Biochemist: The target is the large ribosomal subunit protein bL21 from Sulfurovum sp.: MYAIIKASGQQFKVQEGDIICFDNMGLEPKSAVEFKEVLAVDNGELTVGTPFVEGAVVKGEVINEGRDKKVIIYKKRRRKDSKLKRGFRRDFTRVRITKIA
The starting design is an antibody Fv: VH: QITLKESGPTLVKPTQTLTLTCTVSGFSVSTNYIHWIRQPPGKALEWLGVISGDGIIVYNAAFMSRLTITKDNSKNQVVLTMNNMDPVDTATYYCARIDRDDMSETYWGQGTLVTVSS VL: DIQMTQSPSSLSASVGDRVTITCKASQDIYDFLAWYQQKPGKAPKLLIYDADSLQTGVPDRFSGSGYGTDFTFTISSLQPEDIATYFCQQYLYLPLTFGQGTKLEIK

Predicted starting complex, target first:
């Protein structure tokens, strides 16, 4: 059983137990998240959304936040604060998929 | 110009379900965060939840068993549904555009007072 | 959840006075702190973000300072139109949390 979801401008094919990353939202570990933009679900029979599958939701639980080594993006304009915010600021949230409905 | 407007019933009976619609103009709900926040009379603001442009939803754990947030990108609307209303849920309900990485682009709706009474 | 504790709960001052309001976070929030003005029946209006950055269109008599857990909001010379409730908000982590507010009155 899998779903196709949209997150951070990308599409992910996910099954329960999969780990995905999306844009940082300020989430602490064990926070619950839901993905409502479900493009398709396949539970033996493929259902394709127009554009989203009605009533479908994918649930996840936050593992942690992290930084993509390839991309370091500063969203703030004040330069003198960048060192302190860089030590905190993370690029993504890592989530475990817990349920596909 | 950027605006958000909450609409829905102003009086709800206990145990009923509240549905509020946030209609936005001047930006797209498909690329922005929309938060729901309420304020009980004379009390601090309480955050209820957020939906991202890509439909990622986070609820306040204290309310998550009763909350559903949905959106319709084509109508540029976000909908809050709150089940099993109680008199303690009497509050002004706001939708707001808030981005923790760019607070200078913060916008609030005017708010709508919802009274829960028999 | 990050608790925001604000002081004082109410304040009475004269026009021209310097007004100071403080806000304390239950954990380090760096500079992820905003100050709002709210008048009766109106939505909150953002005045200060990132602890010390003035929002566009806000008079420069308003200012903020602080980092970490202790934050200060100042009105350098109180004006009659500044009668409102003022509160802080942290936005480091969800849920967003708010101070209980300071009601400012003119005596």
């Amino acid at each position: 059983m899998y779903a196709i979801i949209k997150a951070s401008g990308q599409q992910f094919k996910v099954q329960e137990g999969d780990i995905i990353c999306f844009d940082n939202m300020g989430l602490e570990p064990k926070s619950a998240v839901e993905f409502k933009e479900v493009l398709a679900v396949d539970n033996g029979e493929l259902t394709v959304g127009t554009p989203f599958v009605e009533g479908a939701v994918v649930k996840g639980e936050v593992i942690n936040e992290g930084r993509d080594k390839k991309v370091i993006i500063y969203k703030k304009r004040r330069r003198k604060d960048s060192k302190l915010k860089r030590g905190f600021r993370r690029d993504f949230t890592r989530v475990r998929i817990t349920k596909i409905a | 110009q950027i605006t958000l407007k909450e609409s829905g019933p102003t009086l709800v009976k206990p145990t009923q379900t509240l549905t509020l619609t946030c209609t936005v103009s001047g930006f797209s709900v498909s690329t922005n965060y929309i938060h729901w926040i309420r304020q009980p009379p004379g009390k601090a603001l309480e955050w209820l939840g957020v939906i991202s442009g890509d439909g990622i939803i986070v609820y306040n754990a204290a309310f998550m068993s009763r909350l559903t947030i949905t959106k319709d990108n084509s109508k540029n609307q976000v909908v809050l549904t709150m089940n099993n209303m109680d008199p303690v849920d009497t509050a002004t309900y706001y939708c707001a555009r808030i981005d923790r990485d760019d607070m200078s682009e913060t916008y609030w709706g005017q708010g709508t007072l919802v009274t829960v009474s028999s | 959840d990050i608790q925001m504790t604000q002081s004082p709960s109410s304040l009475s001052a004269s026009v021209g006075d310097r007004v100071t309001i403080t806000c304390k976070a239950s954990q380090d929030i760096y500079d992820f702190l905003a100050w709002y003005q709210q008048k009766p029946g109106k939505a909150p209006k953002l005045l200060i973000y990132d602890a010390d950055s003035l929002q566009t269109g806000v008079p420069d008599r308003f200012s903020g300072s602080g980092y970490g857990t202790d934050f200060t909001f100042t009105i350098s010379s109180l004006q009659p139109e500044d009668i409102a409730t003022y509160f802080c908000q942290q936005y480091l982590y969800l849920p967003l949390t708010f101070g209980q507010g300071t009601k400012l009155e003119i005596k």
How does it sit?

Structural biologist: Antibody residues carry H: or L:, target residues have no prefix, and numbering is sequential along each chain. CDR-H2 pairs its backbone with Glu34 and Lys36, while H:Ile56 nestles among Ala7, Phe22, Met25 and Phe35. CDR-L3 lies along the loop from Gly26 to Glu28, and CDR-L1 reaches Lys85 and Phe88. These structures and all the binding effects, however plausible, are computed rather than measured. Each step is compared with the template, the best design so far.

Biochemist: What does H:R100I do?

Structural biologist: It is predicted to be neutral, so the template stays. This CDR-H3 position trades packing on Gly26 for Met25, while H:Asp101 exchanges its Arg89 salt bridge for a hydrogen bond to Asn24. Gains and losses may cancel.

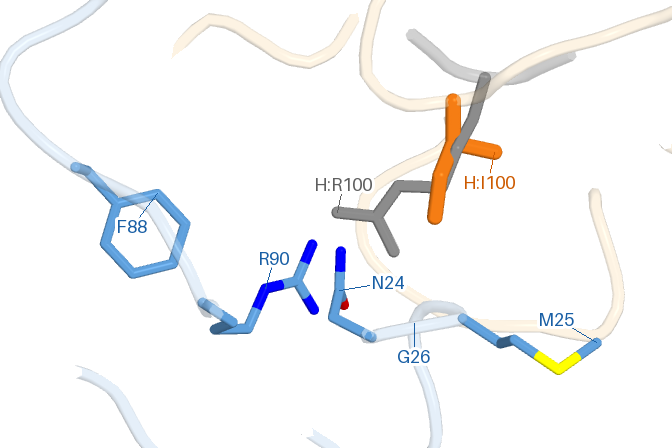
H:R100I near Met25 and Gly26, with the old side chain gray, the new one orange and target residues blue. Here and below, any dashes link polar atoms that lie close in one sampled model; only those that persist from model to model count as bonds in the text.

Biochemist: And H:I56N?

Structural biologist: Predicted binding is far weaker. No reliable pose emerges, but putting a polar amide into isoleucine's greasy patch probably sacrifices hydrophobic packing.

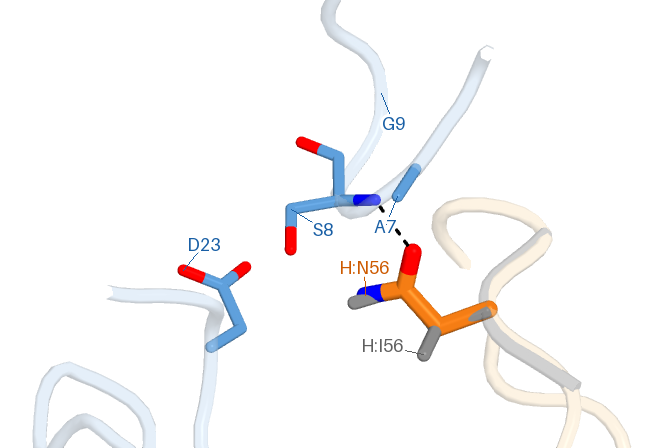
H:I56N near Ala7, Ser8, Gly9 and Asp23, with the old binder laid onto the new pose.

Biochemist: What about L:L94N?

Structural biologist: It is expected to hurt badly. In CDR-L3, leucine rests against Leu27 and makes a backbone hydrogen bond with Gly26. The short, polar asparagine may cover Leu27 poorly, though its pose is too uncertain to tell.

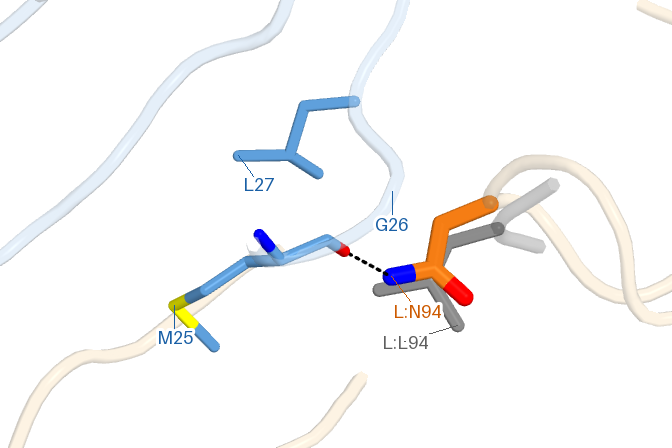
L:L94N beside Met25, Gly26 and Leu27.

Biochemist: How does L:L92F fare?

Structural biologist: It is predicted to improve binding and becomes the template. Leucine only grazes Gly26 and Phe88, and phenylalanine also brushes Arg90. Meanwhile L:Tyr93 gains packing on Leu27, and H:Arg100 a hydrogen bond to Asn24, so the larger ring may act by settling its neighbors.

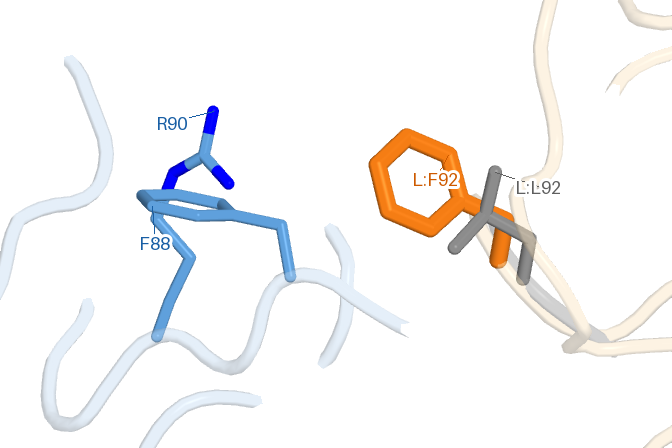
L:L92F beside Phe88 and Arg90.

Biochemist: What happens with H:Y33N?

Structural biologist: It is predicted to impair binding severely. The CDR-H1 tyrosine lies against Met25, whereas asparagine finds no lasting partner, and framework bonds to Glu37 disappear. Aromatic rings pack well on methionine, which may be what is missed.

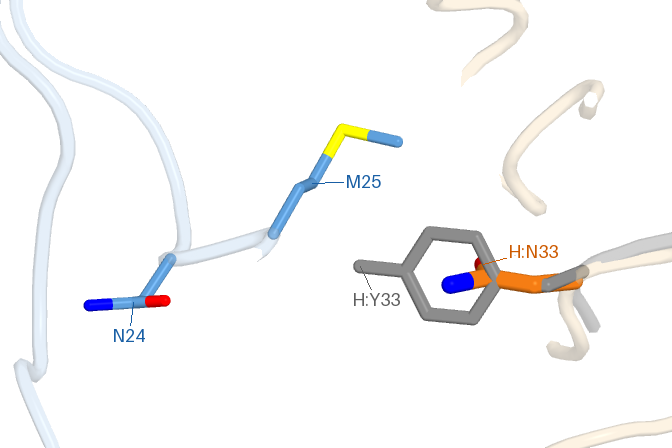
H:Y33N near Asn24 and Met25.

Biochemist: And H:G55S, in CDR-H2?

Structural biologist: Predicted binding is about the same, and glycine stays. Serine preserves the backbone bond to Lys36 and adds packing on Glu37, perhaps offset by the loss of H:Lys71's salt bridge to that glutamate.

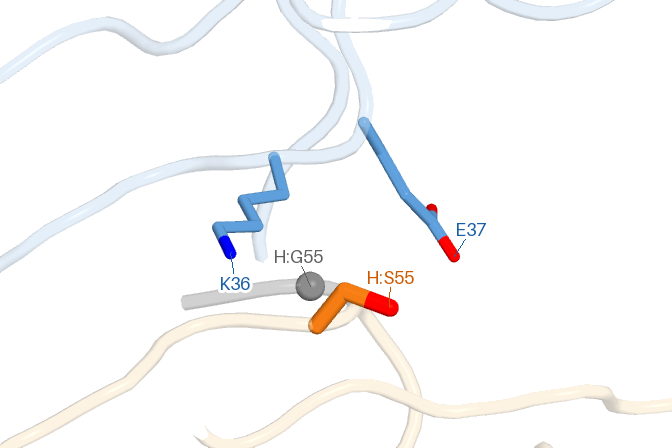
H:G55S beside Lys36 and Glu37.

Biochemist: What about H:G55S+H:I57V+H:V58N?

Structural biologist: This is expected to be a far weaker binder, with no dependable pose. The original residues pair with the target's backbone and touch Lys36 and Leu27. Serine alone is tolerated, so a polar asparagine facing Leu27 is a reasonable suspect, but this step cannot isolate it.

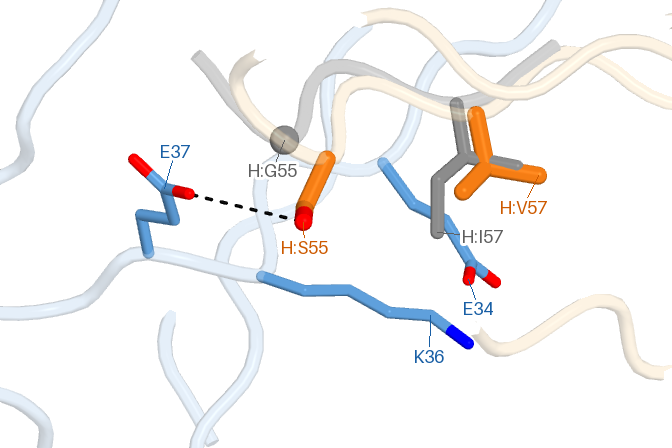
H:G55S and H:I57V near Glu34, Lys36 and Glu37.

Biochemist: What does H:G55H do?

Structural biologist: On this template it is predicted to be strongly deleterious. Histidine keeps the backbone bond and leans on Lys36 and Glu37, but H:Asp54 loses its hydrogen bond to Gly9, and both H:Asp54 and H:Ile56 leave Ala7. The added bulk may displace the loop.

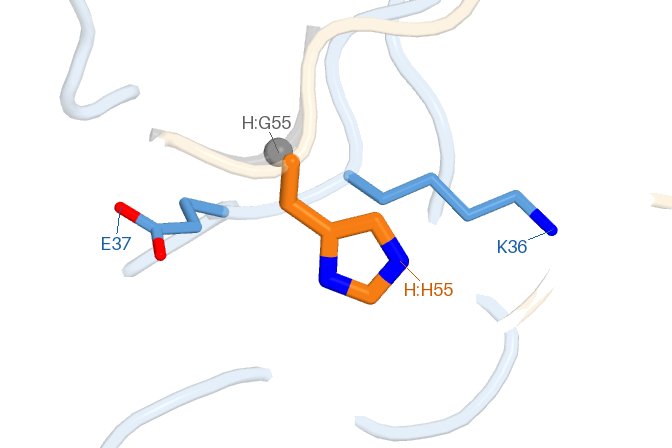
H:G55H beside Lys36 and Glu37.

Biochemist: And L:F32Y?

Structural biologist: It is expected to make little difference and is not kept. In CDR-L1, packing on Arg89 gives way to a hydrogen bond with the Phe88 backbone, and H:Asp101 loses its Arg89 salt bridge. The hydroxyl seems to bring an even trade.

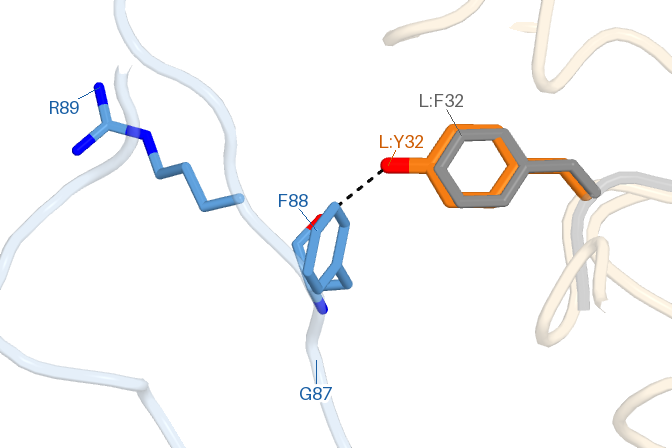
L:F32Y near Gly87, Phe88 and Arg89.

Biochemist: How about H:V58L?

Structural biologist: Predicted binding is much weaker. Leucine reaches Val33 as well as Leu27, but the hydrogen bonds from H:Asp54 to Gly9 and H:Asn73 to Glu37 vanish. Compact, beta-branched valine may better suit this strand-like stretch.

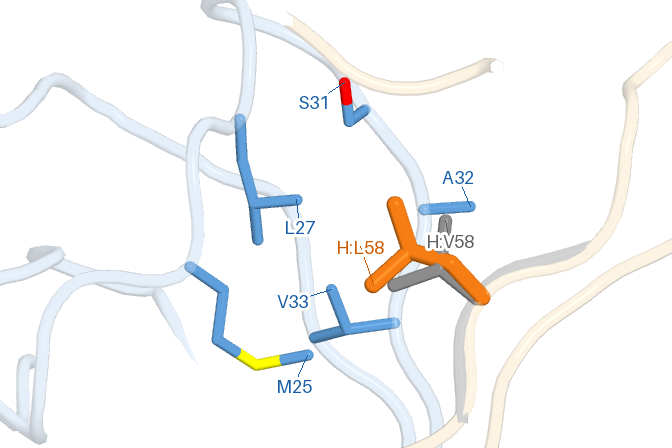
H:V58L near Leu27, Ala32 and Val33.

Biochemist: What comes of L:L94T?

Structural biologist: It is predicted to be neutral, so leucine stays. Threonine retains both the Gly26 backbone bond and the Leu27 packing, suggesting that polarity is acceptable here if those survive.

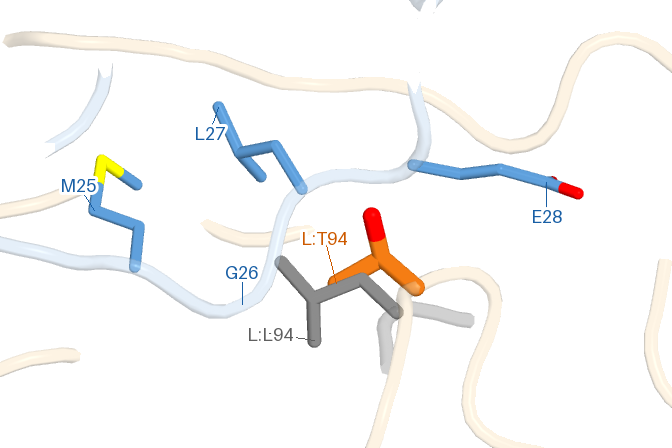
L:L94T beside the loop from Met25 to Glu28.

Biochemist: And H:V50M+L:L94Q+L:P95S?

Structural biologist: Together they are expected to help, and all enter the template. L:Gln94 keeps leucine's contacts, packs against Gly26 and hydrogen-bonds to the Met25 backbone. Being longer than asparagine, it may combine packing with polar reach. H:Met50 skims Leu27 where valine skimmed Met25, and L:Ser95 brushes Glu28 where proline had no steady partner. Elsewhere, H:Tyr33 leaves Met25, H:Asp54 leaves Gly9 and H:Ile56 leaves Ala7. No single swap can take the credit.

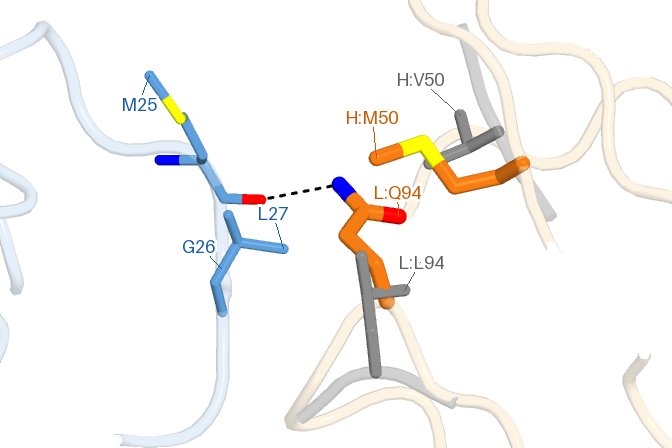
L:L94Q and H:V50M near Met25, Gly26 and Leu27.

Biochemist: What does H:G55H do on this template?

Structural biologist: Here it is predicted to be beneficial, and it is carried forward. Histidine again adds packing on Lys36 and Glu37 to the backbone bond, but nothing is lost elsewhere. This template already lacks some contacts that histidine disrupted earlier, which may explain the reversal.

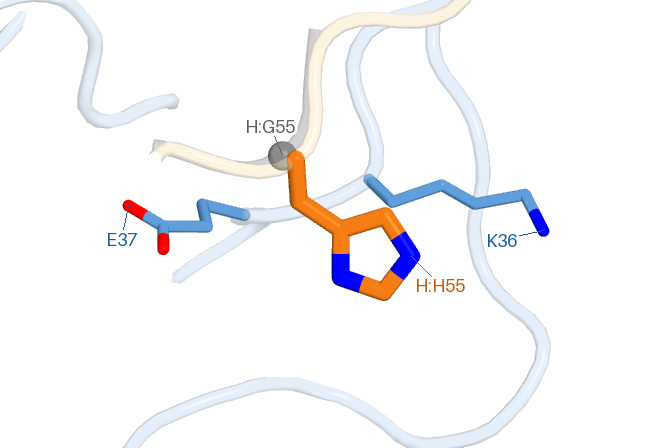
H:G55H beside Lys36 and Glu37.

Biochemist: What about L:S53D?

Structural biologist: Predicted binding is essentially unchanged, and the template stands. The CDR-L2 serine has no stable contact, while aspartate forms a salt bridge with Lys85. Such a pair may barely repay the cost of shedding water.

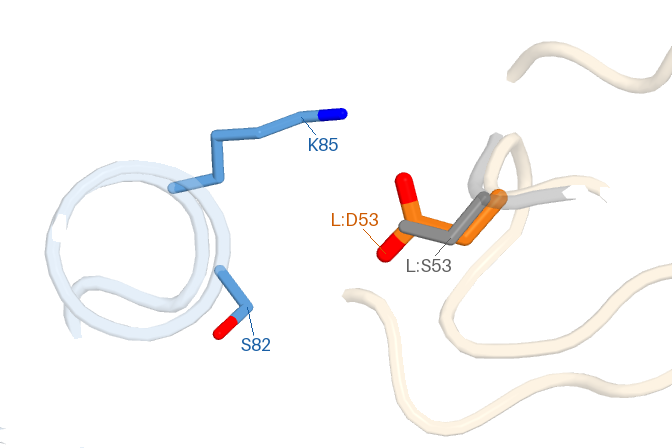
L:S53D near Ser82 and Lys85.

Biochemist: And L:Y30W+L:F32L+L:D52T?

Structural biologist: The set is predicted to be neutral and is not adopted. Tyrosine's contacts with Gly87 and Phe88 become tryptophan's with Arg86, Phe88, Arg89 and Arg90, and L:Leu32 sits more firmly on Arg86. However, L:Thr52 turns a Lys85 salt bridge into a hydrogen bond, and L:Phe92 comes off Phe88, possibly cancelling the gains.

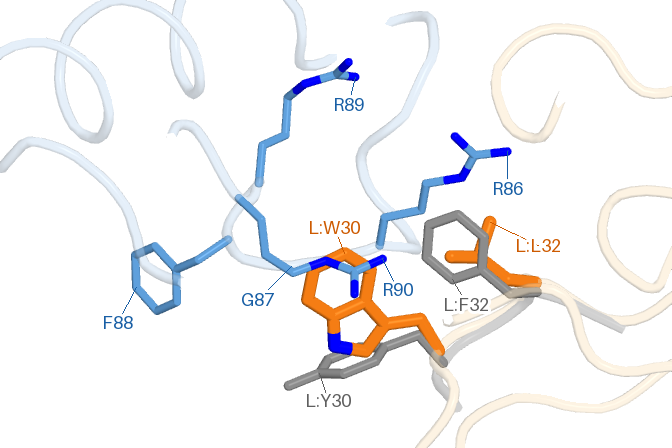
L:Y30W and L:F32L along Arg86 to Arg90.

Biochemist: How does H:V58L fare on this template?

Structural biologist: It is expected to hurt slightly. Valine now touches both Leu27 and Val33, whereas leucine holds only Leu27. The pose shifts, and L:Tyr30 and L:Phe92 lose Phe88, again suggesting that the smaller side chain fits better.

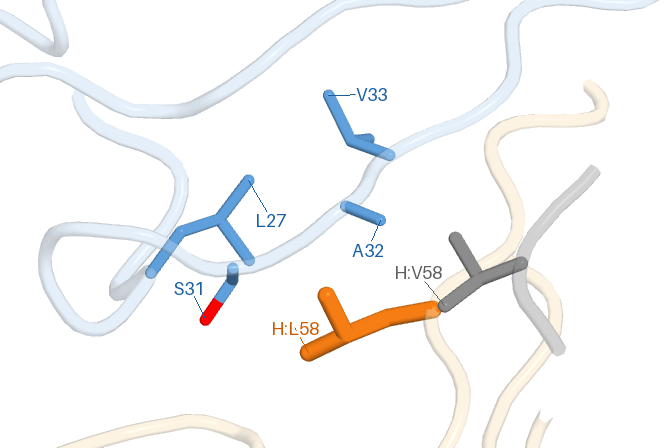
H:V58L near Leu27, Ser31, Ala32 and Val33.

Biochemist: What about H:H55S+L:Y30D+L:Q94L?

Structural biologist: It is expected to be a weaker binder. L:Asp30 exchanges packing on Gly87 and Phe88 for salt bridges with Arg67, Arg86 and Arg89. H:Ser55 gives up packing on Lys36 and Glu37, and L:Leu94 lacks the bond to Met25. The new charge pairs apparently fail to compensate, though the blame cannot be divided.

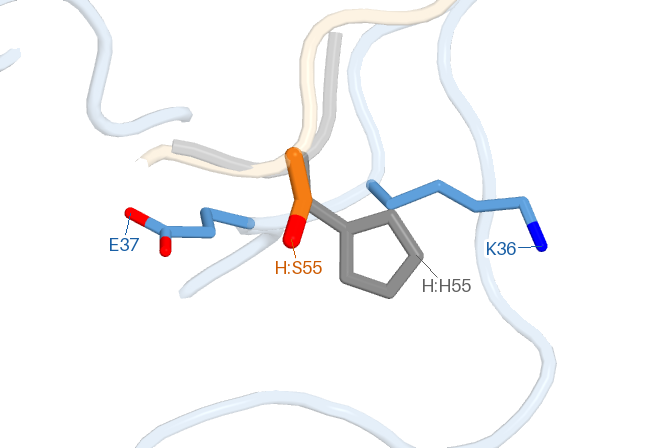
H:H55S beside Lys36 and Glu37.

Biochemist: Which design is best overall?

Structural biologist: The one carrying H:V50M+H:G55H+L:L92F+L:L94Q+L:P95S. Its predicted binding is far stronger than the start's, and its interface is modelled with confidence. Its sequence is: VH: QITLKESGPTLVKPTQTLTLTCTVSGFSVSTNYIHWIRQPPGKALEWLGMISGDHIIVYNAAFMSRLTITKDNSKNQVVLTMNNMDPVDTATYYCARIDRDDMSETYWGQGTLVTVSS VL: DIQMTQSPSSLSASVGDRVTITCKASQDIYDFLAWYQQKPGKAPKLLIYDADSLQTGVPDRFSGSGYGTDFTFTISSLQPEDIATYFCQQYFYQSLTFGQGTKLEIK

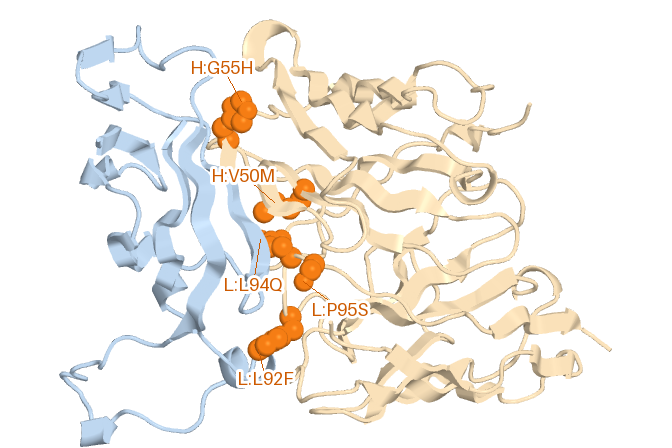
The final complex, with the target pale blue, the binder pale orange and side chains that differ from the start as orange spheres.

Biochemist: So what does this target want from a binder?

Structural biologist: The predictions favor backbone pairing with Gly26, Glu34 and Lys36, supported by well-fitted packing. That means hydrophobic H:Ile56 against Met25 and Phe35, compact H:Val58 against Leu27 and Val33, and aromatic L:Phe92 by Phe88 and Arg90. Position L:94 should cover Leu27, as leucine, threonine and glutamine all do. Histidine at H:55 is favored over Lys36 and Glu37, but only with H:V50M+L:L94Q+L:P95S in place.

They disfavor asparagine at H:33, H:56 and L:94, and leucine at H:58. Extra salt bridges to the basic stretch around Lys85 bring no predicted gain in the variants that add them, so preserving the packing and backbone bonds comes first.